# Editing a minibinder against the phosphocarrier protein FPr

The binder covers a stretch of Erwiniaceae FPr where hydrophobic side chains from helices and loops lie among histidines and arginines. It is an 87-residue minibinder that meets this surface with its first and third helices. All structures and outcomes here, including every judgment about binding, come from computation rather than experiment.

Target sequence, possibly a single domain: MMKITADELTLGCRAKNRNEVLRQAAFELAARGCVDIGFSKALLDRENDVSTWIGAGLAMPHINRRDAGQIIRSGFHFLQYPEGVSWDKSHVAFLVVVVAAKDGDHIAMLSGIADLLVNERKVMRLSMADSKTAFLNLLADT

Starting binder: DEKEFKKLMKKLKKAFENLEKVQESGADEETYEKALEEIKKVRKEILKAFKKAKEKGEDVSSYELRFKMYMLFLLPVFGIEEIENEN

Folding the sequences together gives this model.
Amino acid sequence: MMKITADELTLGCRAKNRNEVLRQAAFELAARGCVDIGFSKALLDRENDVSTWIGAGLAMPHINRRDAGQIIRSGFHFLQYPEGVSWDKSHVAFLVVVVAAKDGDHIAMLSGIADLLVNERKVMRLSMADSKTAFLNLLADT
Amino acid sequence: DEKEFKKLMKKLKKAFENLEKVQESGADEETYEKALEEIKKVRKEILKAFKKAKEKGEDVSSYELRFKMYMLFLLPVFGIEEIENEN
């Protein structure tokens, strides 16, 4: 099971639109030294191609292969938007998992995240968690 | 059937693992195209299985979530754009 710490969580986030979410997500990864300054634009470029809204109020922003130079080291971050953010024409995101994966890490990181986010109920419960401890306990619950 | 979907998701994961290996090794275009065709084939198998399960009234939403994670995340990461437009 992929291990997640409080350092990969930001709860109670607010944003007026998707693009603000992408900037917030890039900032969190940059603050932990995972990505370079161009990562925010790379997220936007990828999102403009095809939305990364997965289902169940979950979005998984990431970048195109051509922008991989923005990644210093692999990392991810969970951002919780309890009030939701309009993501595309018909969808709202309540949980955002931004992923930066270096060569060789893509499938393992995705598989680990997918194992943590097993169904819509769990995604919904994570979206409503009111503390990092509660969030982490929900993630570990299989 | 849950056993069928677990097998299909594992097959999808393996197909992407093979594509990653092929791209990293600098394999020729024929080898790359074979890896891509296997992903396309597995994608079609999964979509067909979802359709059959939904016609029977089965809830496949957890597998649909996992499937979308794989397709939406991995296709652009590996530079595969044409498959996403087949939905």
């Amino acid at each position: 099971m992929m291990k997640i710490t409080a350092d990969e969580l930001t709860l109670g986030c607010r944003a007026k639109n998707r693009n603000e979410v992408l900037r917030q997500a890039a900032f969190e990864l940059a603050a932990r030294g995972c990505v370079d300054i161009g990562f925010s634009k790379a997220l936007l470029d990828r999102e403009n191609d095809v939305s990364t809204w997965i289902g169940a109020g979950l979005a998984m922003p990431h970048i195109n292969r051509r922008d991989a130079g923005q990644i210093i080291r692999s990392g991810f971050h969970f951002l919780q938007y309890p009030e939701g953010v309009s993501w595309d024409k018909s969808h709202v995101a309540f949980l955002v998992v931004v992923v930066a994966a270096k060569d060789g890490d893509h499938i393992a990181m995705l598989s680990g995240i997918a194992d943590l986010l097993v169904n819509e109920r769990k995604v919904m419960r994570l979206s409503m968690a009111d503390s990092k401890t509660a969030f982490l306990n929900l993630l570990a619950d299989t | 059937d849950e056993k069928e979907f677990k097998k299909l998701m594992k097959k999808l994961k393996k197909a992407f693992e093979n594509l990653e290996k092929v791209q990293e090794s600098g394999a020729d275009e024929e080898t790359y195209e074979k890896a891509l065709e296997e992903i396309k084939k597995v994608r079609k198998e999964i979509l067909k299985a979802f359709k059959k399960a939904k016609e029977k009234g089965e809830d496949v939403s957890s597998y649909e979530l996992r499937f979308k994670m794989y397709m939406l995340f991995l296709l652009p990461v590996f530079g595969i754009e044409e498959i996403e437009n087949e939905n």

Edits always name binder residues, and each step is compared with the best design so far.

## Q23Y/L74M/P76A

What does Q23Y/L74M/P76A do, when L74 rests on target H106, I107 and L110, and Q23 and P76 only graze the target? It is computed to be neutral. Y23 and the A76 backbone hydrogen-bond to target R65, while M74 loses target H106. Gains and losses may cancel.

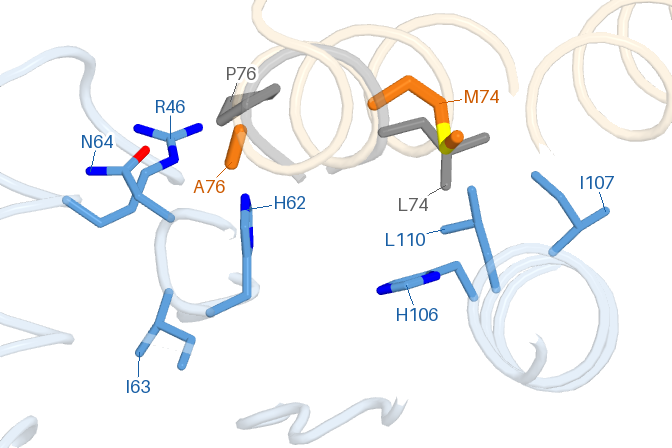
P76A and L74M near target R46, H106 and I107, with old side chains gray, new ones orange and target residues blue. The close-ups each come from a single predicted structure, whose polar contacts are dashed; only those that persist from model to model count as bonds in the text.

## K13R/S62T/F78Y

K13 and F78 lean on target I107, and S62 on target N119. How does K13R/S62T/F78Y fare? The set is computed to be unfavorable. R13 keeps its contact, but T62 and Y78 hardly reach the target, so looser packing may be responsible.

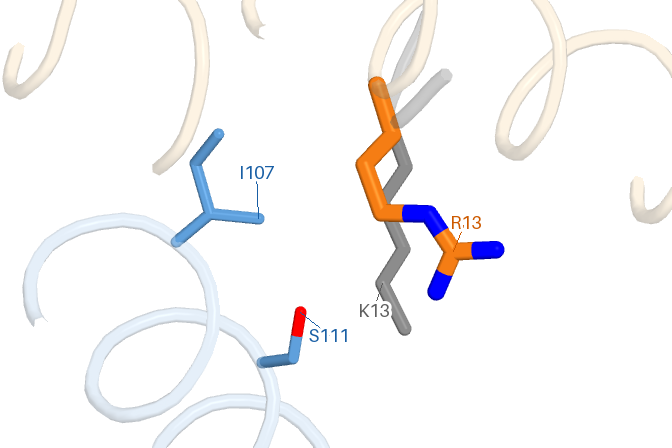
K13R beside target I107 and S111.

## E20L/L72F/P76D

E20 touches target I107, P76 makes little contact, and L72 packs against target I54 while its backbone bonds to target R46 and H62. What follows from E20L/L72F/P76D? The computed result is strongly unfavorable. D76 gains a salt bridge to target R46 and L20 reaches target G104, but F72 loses both backbone bonds. The ring may displace the helix, though no edit is isolated.

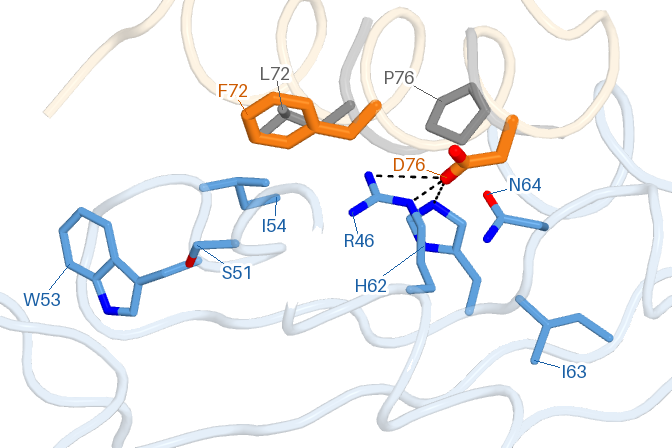
L72F and P76D near target R46, I54 and H62.

## R66K

R66 packs on target A114, hydrogen-bonds to its backbone and forms a salt bridge with target D115. What happens with R66K? The edit is computed to make little difference. K66 keeps only the packing, while binder K13 and Y70 reach target S111. The polar bonds appear replaceable.

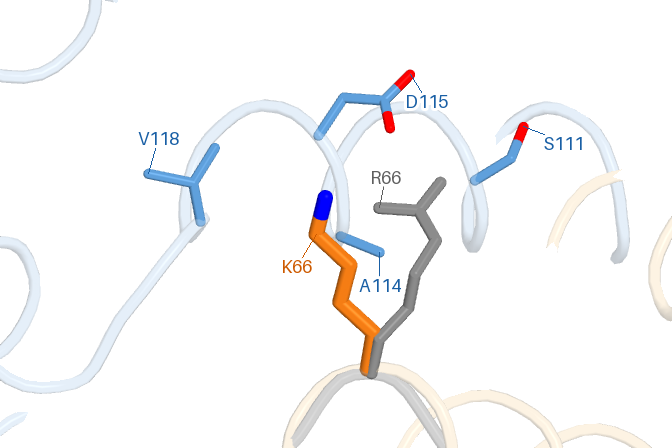
R66K beside target A114 and D115.

## E17P/R66S/P76R

And E17P/R66S/P76R, which alters E17 on target I107, R66 on target A114 and D115, and the lightly engaged P76? This is computed to be highly unfavorable, with no reliable bound arrangement to inspect. Proline may disrupt the first helix, or R76 may repel target R46.

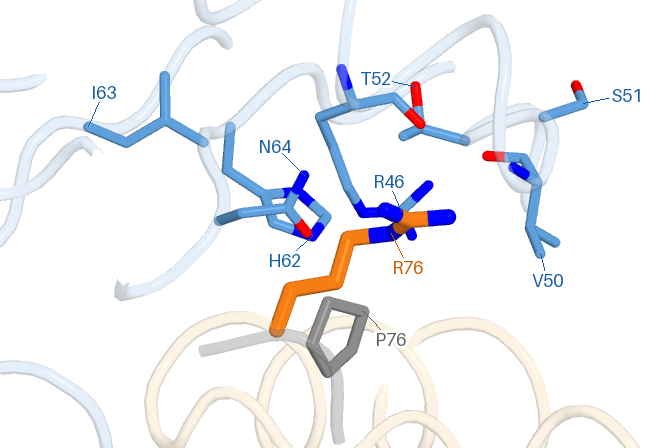
P76R laid onto the earlier design's pose, near target R46 and H62.

## R66M

What does R66M do in place of the arginine bonded to target A114 and D115? Again the computed effect is neutral. M66 packs against target A114 and V118. Arginine, lysine and methionine all have long nonpolar stems, which seem to matter more here than charge.

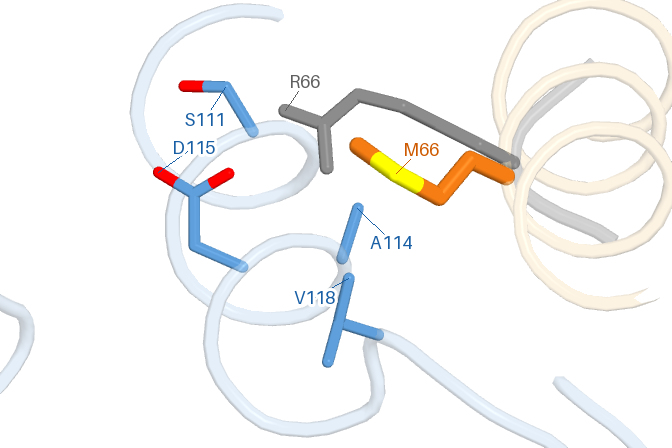
R66M beside target A114, D115 and V118.

## F16W/E20Q/L74F

F16, E20 and L74 all meet target I107, and L74 also touches target H106 and L110. How does F16W/E20Q/L74F compare? It is computed to be very unfavorable. W16 and F74 only brush target I107, and Q20 shifts to target G104. Larger rings may fit poorly around the isoleucine.

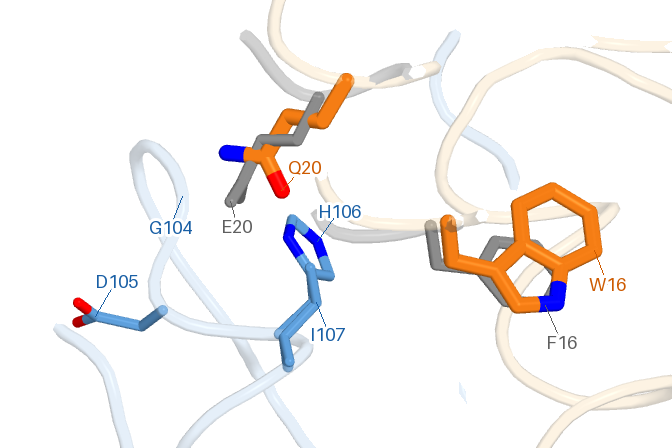
E20Q and F16W near target G104, H106 and I107.

## M69K

M69 lies against target M60, A114 and L117. What comes of M69K? Alone, it is computed to be strongly unfavorable, and no dependable complex emerges. Lysine is about as long as methionine, but burying its charge among nonpolar side chains probably costs too much.

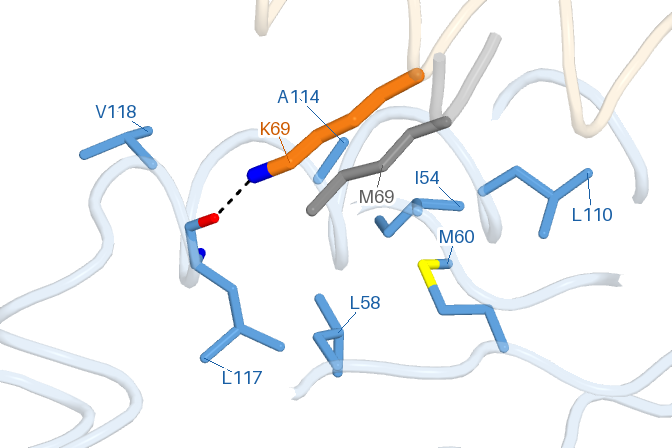
M69K among target M60, A114 and L117.

## L65V

L65 covers target I54, G55 and N119. Where does L65V leave the design? The substitution is computed to be unfavorable. V65 reaches only target I54, and binder R66 loses its polar bonds. Valine is probably too short for this patch, and it suits a helix less well.

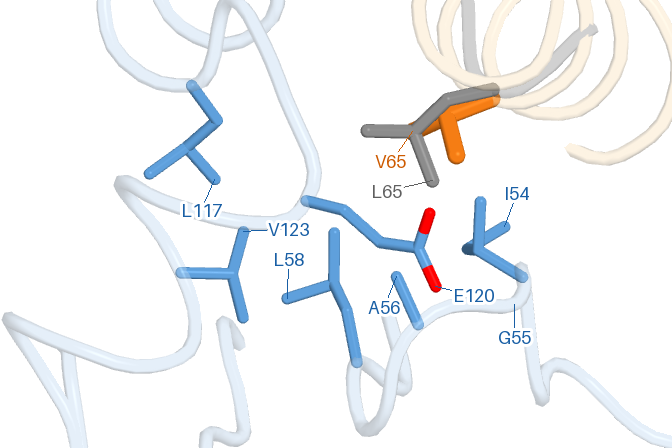
L65V near target I54, G55 and L117.

## L72S

L72 touches target I54 with its side chain and target R46 and H62 with its backbone. What is the effect of L72S? It is computed to be favorable, and the edit is carried forward. S72 keeps both backbone bonds and gives up the packing. No added contact explains the gain, but a small side chain may ease crowding against the target loop.

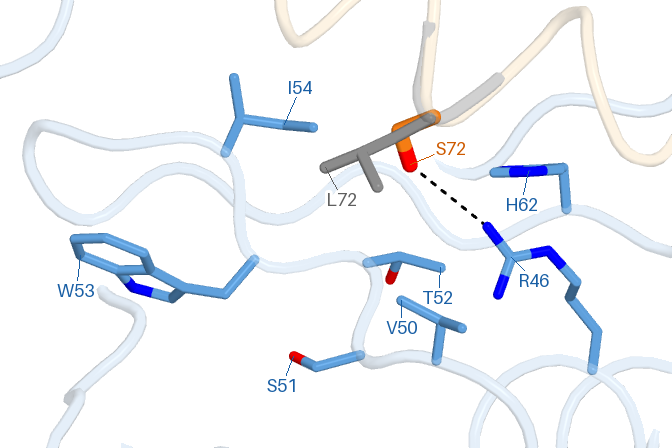
L72S near target R46, I54 and H62.

## K68L/S72L/V77N

K68 now bonds to the backbone of target W53 and rests on target I54, S72 bonds to target R46 and H62, and V77 touches target H106. What about K68L/S72L/V77N? Together they are computed to be markedly unfavorable. L68 and N77 barely engage, and L72 packs on target T52 and I54 but loses the bond to target H62. Leucine at 72 is already the poorer choice, and the other losses probably add to it.

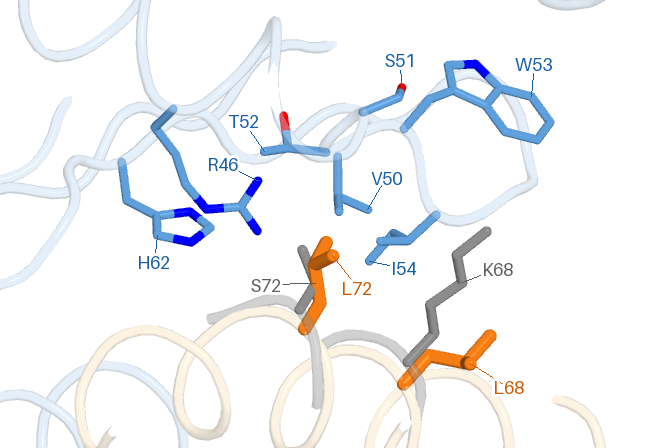
S72L and K68L near target T52, W53 and I54.

## K13G/L65A/F78Q

How does the design respond to K13G/L65A/F78Q, given that K13 and F78 touch target I107 and L65 spans target I54, G55 and N119? The response is computed to be unfavorable. G13 and A65 keep only faint contact, and Q78 has none that lasts. As with valine, a shorter residue at 65 seems to leave its patch uncovered, though all three edits may contribute.

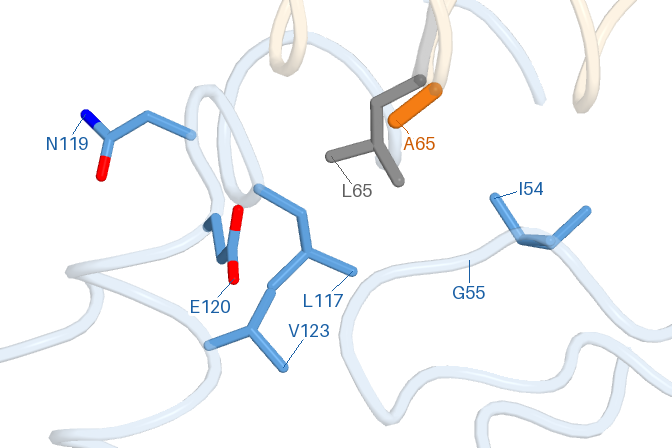
L65A near target I54, G55 and N119.

## M69F/S72F/F73Y

M69 meets target M60, A114 and L117, S72 bonds to target R46 and H62, and F73 packs on target H62, V99, H106 and L110. What does M69F/S72F/F73Y bring? A large unfavorable change is computed. F69 touches more of the target and Y73 hydrogen-bonds to target H106, but F72 loses the bond to target H62. Despite the added contacts, the rings may overfill the site.

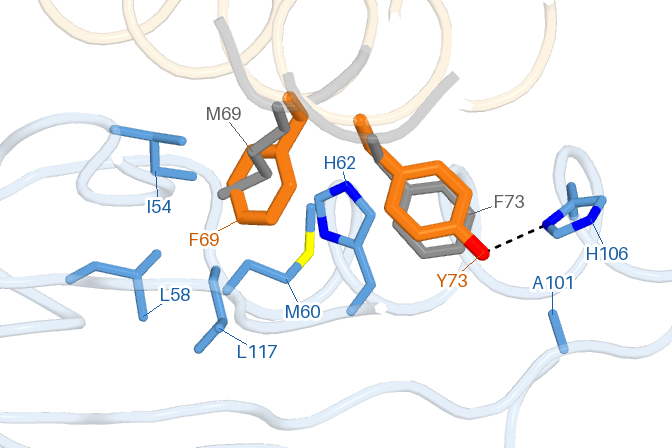
M69F and F73Y near target M60, H62 and H106.

## L47K

L47, in the second helix, has no lasting contact with the target. What does L47K change? It is computed to be neutral, probably because K47 also stays clear of the interface.

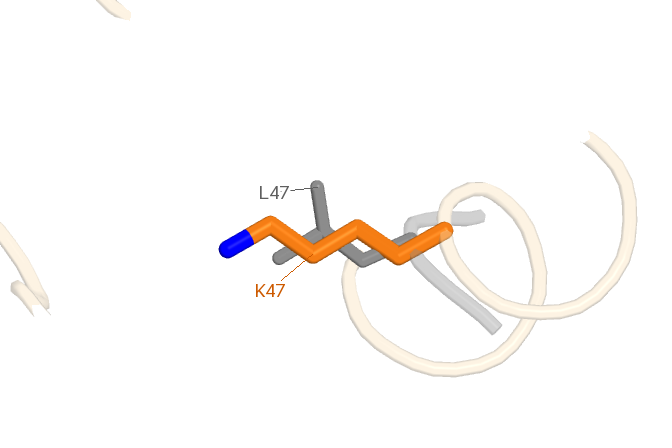
L47K, with no target residue close enough to draw.

## Y70W/S72Q/F73L

Y70 and F73 share target L110, F73 also reaches target H62, V99 and H106, and S72 bonds to target R46 and H62. How does Y70W/S72Q/F73L turn out? It is computed to be strongly unfavorable. W70 moves to target I107 and S111, Q72 bonds to the backbone of target S51 and W53, and L73 takes over the bond to target R46. The helix seems to slip into a poorer position.

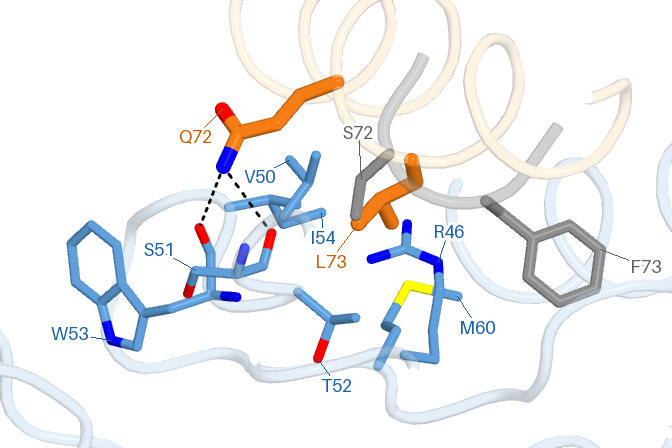
F73L and S72Q near target R46, W53 and I54.

## F73V/P76D/N85H

F73 sits against target H62, V99, H106 and L110, P76 now touches target R46 and bonds to the backbone of target R65, and loop residue N85 has no steady partner. What results from F73V/P76D/N85H? The combination is computed to be favorable, and all three edits are kept.

V73 retains target H62 and L110. D76 adds a salt bridge to target R46 and a hydrogen bond to target H62, while H85 bonds to target R46 and packs on target V50. This polar network plausibly helps, but no edit can be credited alone. D76 also appears in the unfavorable step with L20 and F72, so its surroundings seem to matter.

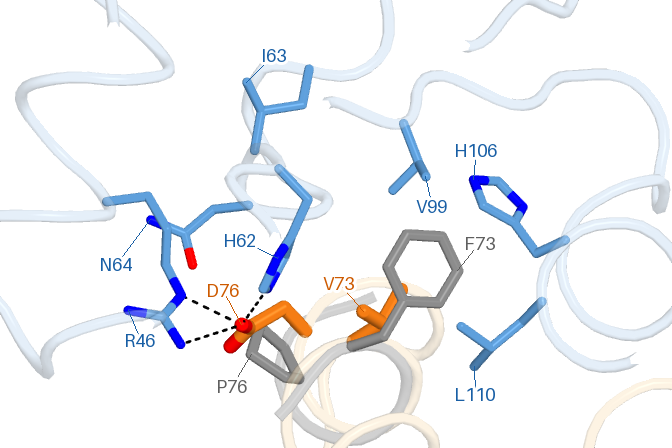
P76D and F73V near target R46, H62 and L110.

## E17I/K68V/V77E

E17 touches target I107, K68 holds target W53 and I54, and V77 rests on target H106 while its backbone bonds to target R65. What does E17I/K68V/V77E do? It is computed to be very unfavorable, with no trustworthy placement of the binder. Valine cannot make lysine's side-chain hydrogen bond, and E77 puts a second acid beside D76, but the cause remains uncertain.

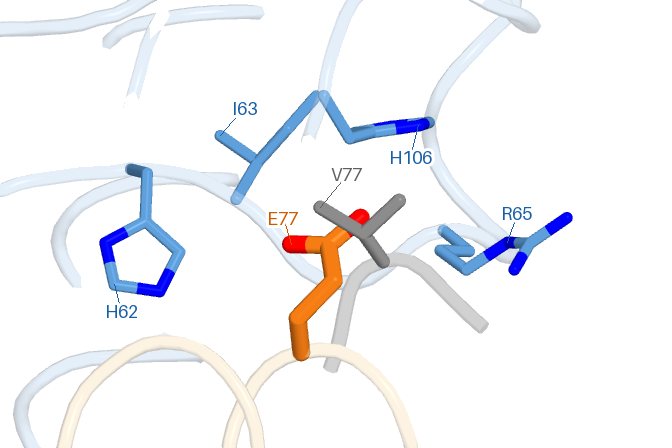
V77E near target H62, R65 and H106.

## What this target wants

The best design overall carries L72S/F73V/P76D/N85H. It is computed to be far more favorable than the start, with a confidently predicted interface.

Final binder: DEKEFKKLMKKLKKAFENLEKVQESGADEETYEKALEEIKKVRKEILKAFKKAKEKGEDVSSYELRFKMYMSVLLDVFGIEEIEHEN

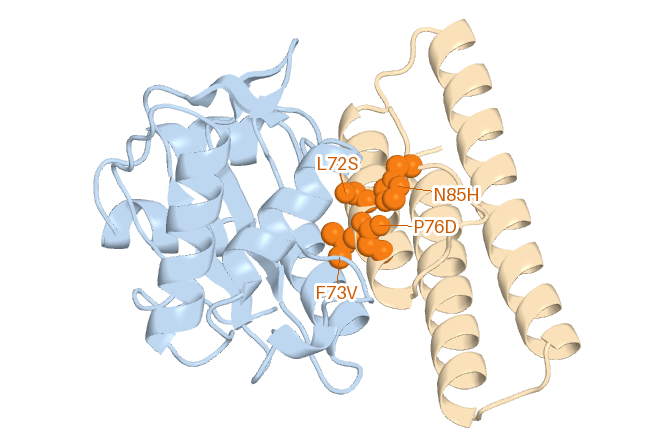
The final complex, with the target pale blue, the binder pale orange and side chains that differ from the start as orange spheres.

The predictions favor an interface carried by the binder's third helix. Position 69 wants a nonpolar side chain such as methionine against target M60, A114 and L117, and position 65 wants leucine's reach across target I54 and G55. Small serine suits 72, whose backbone bonds to target H62. Position 66 accepts arginine, lysine or methionine.

Evidence from combined edits is less direct. It favors V73, D76 and H85 together around target R46 and H62, K68 at the target W53 backbone, and hydrophobic L74, V77 and F78 over target H106 and I107. The predictions argue against a charge at 69, a shorter residue at 65, bulk at 72 and, more tentatively, larger rings around target I107.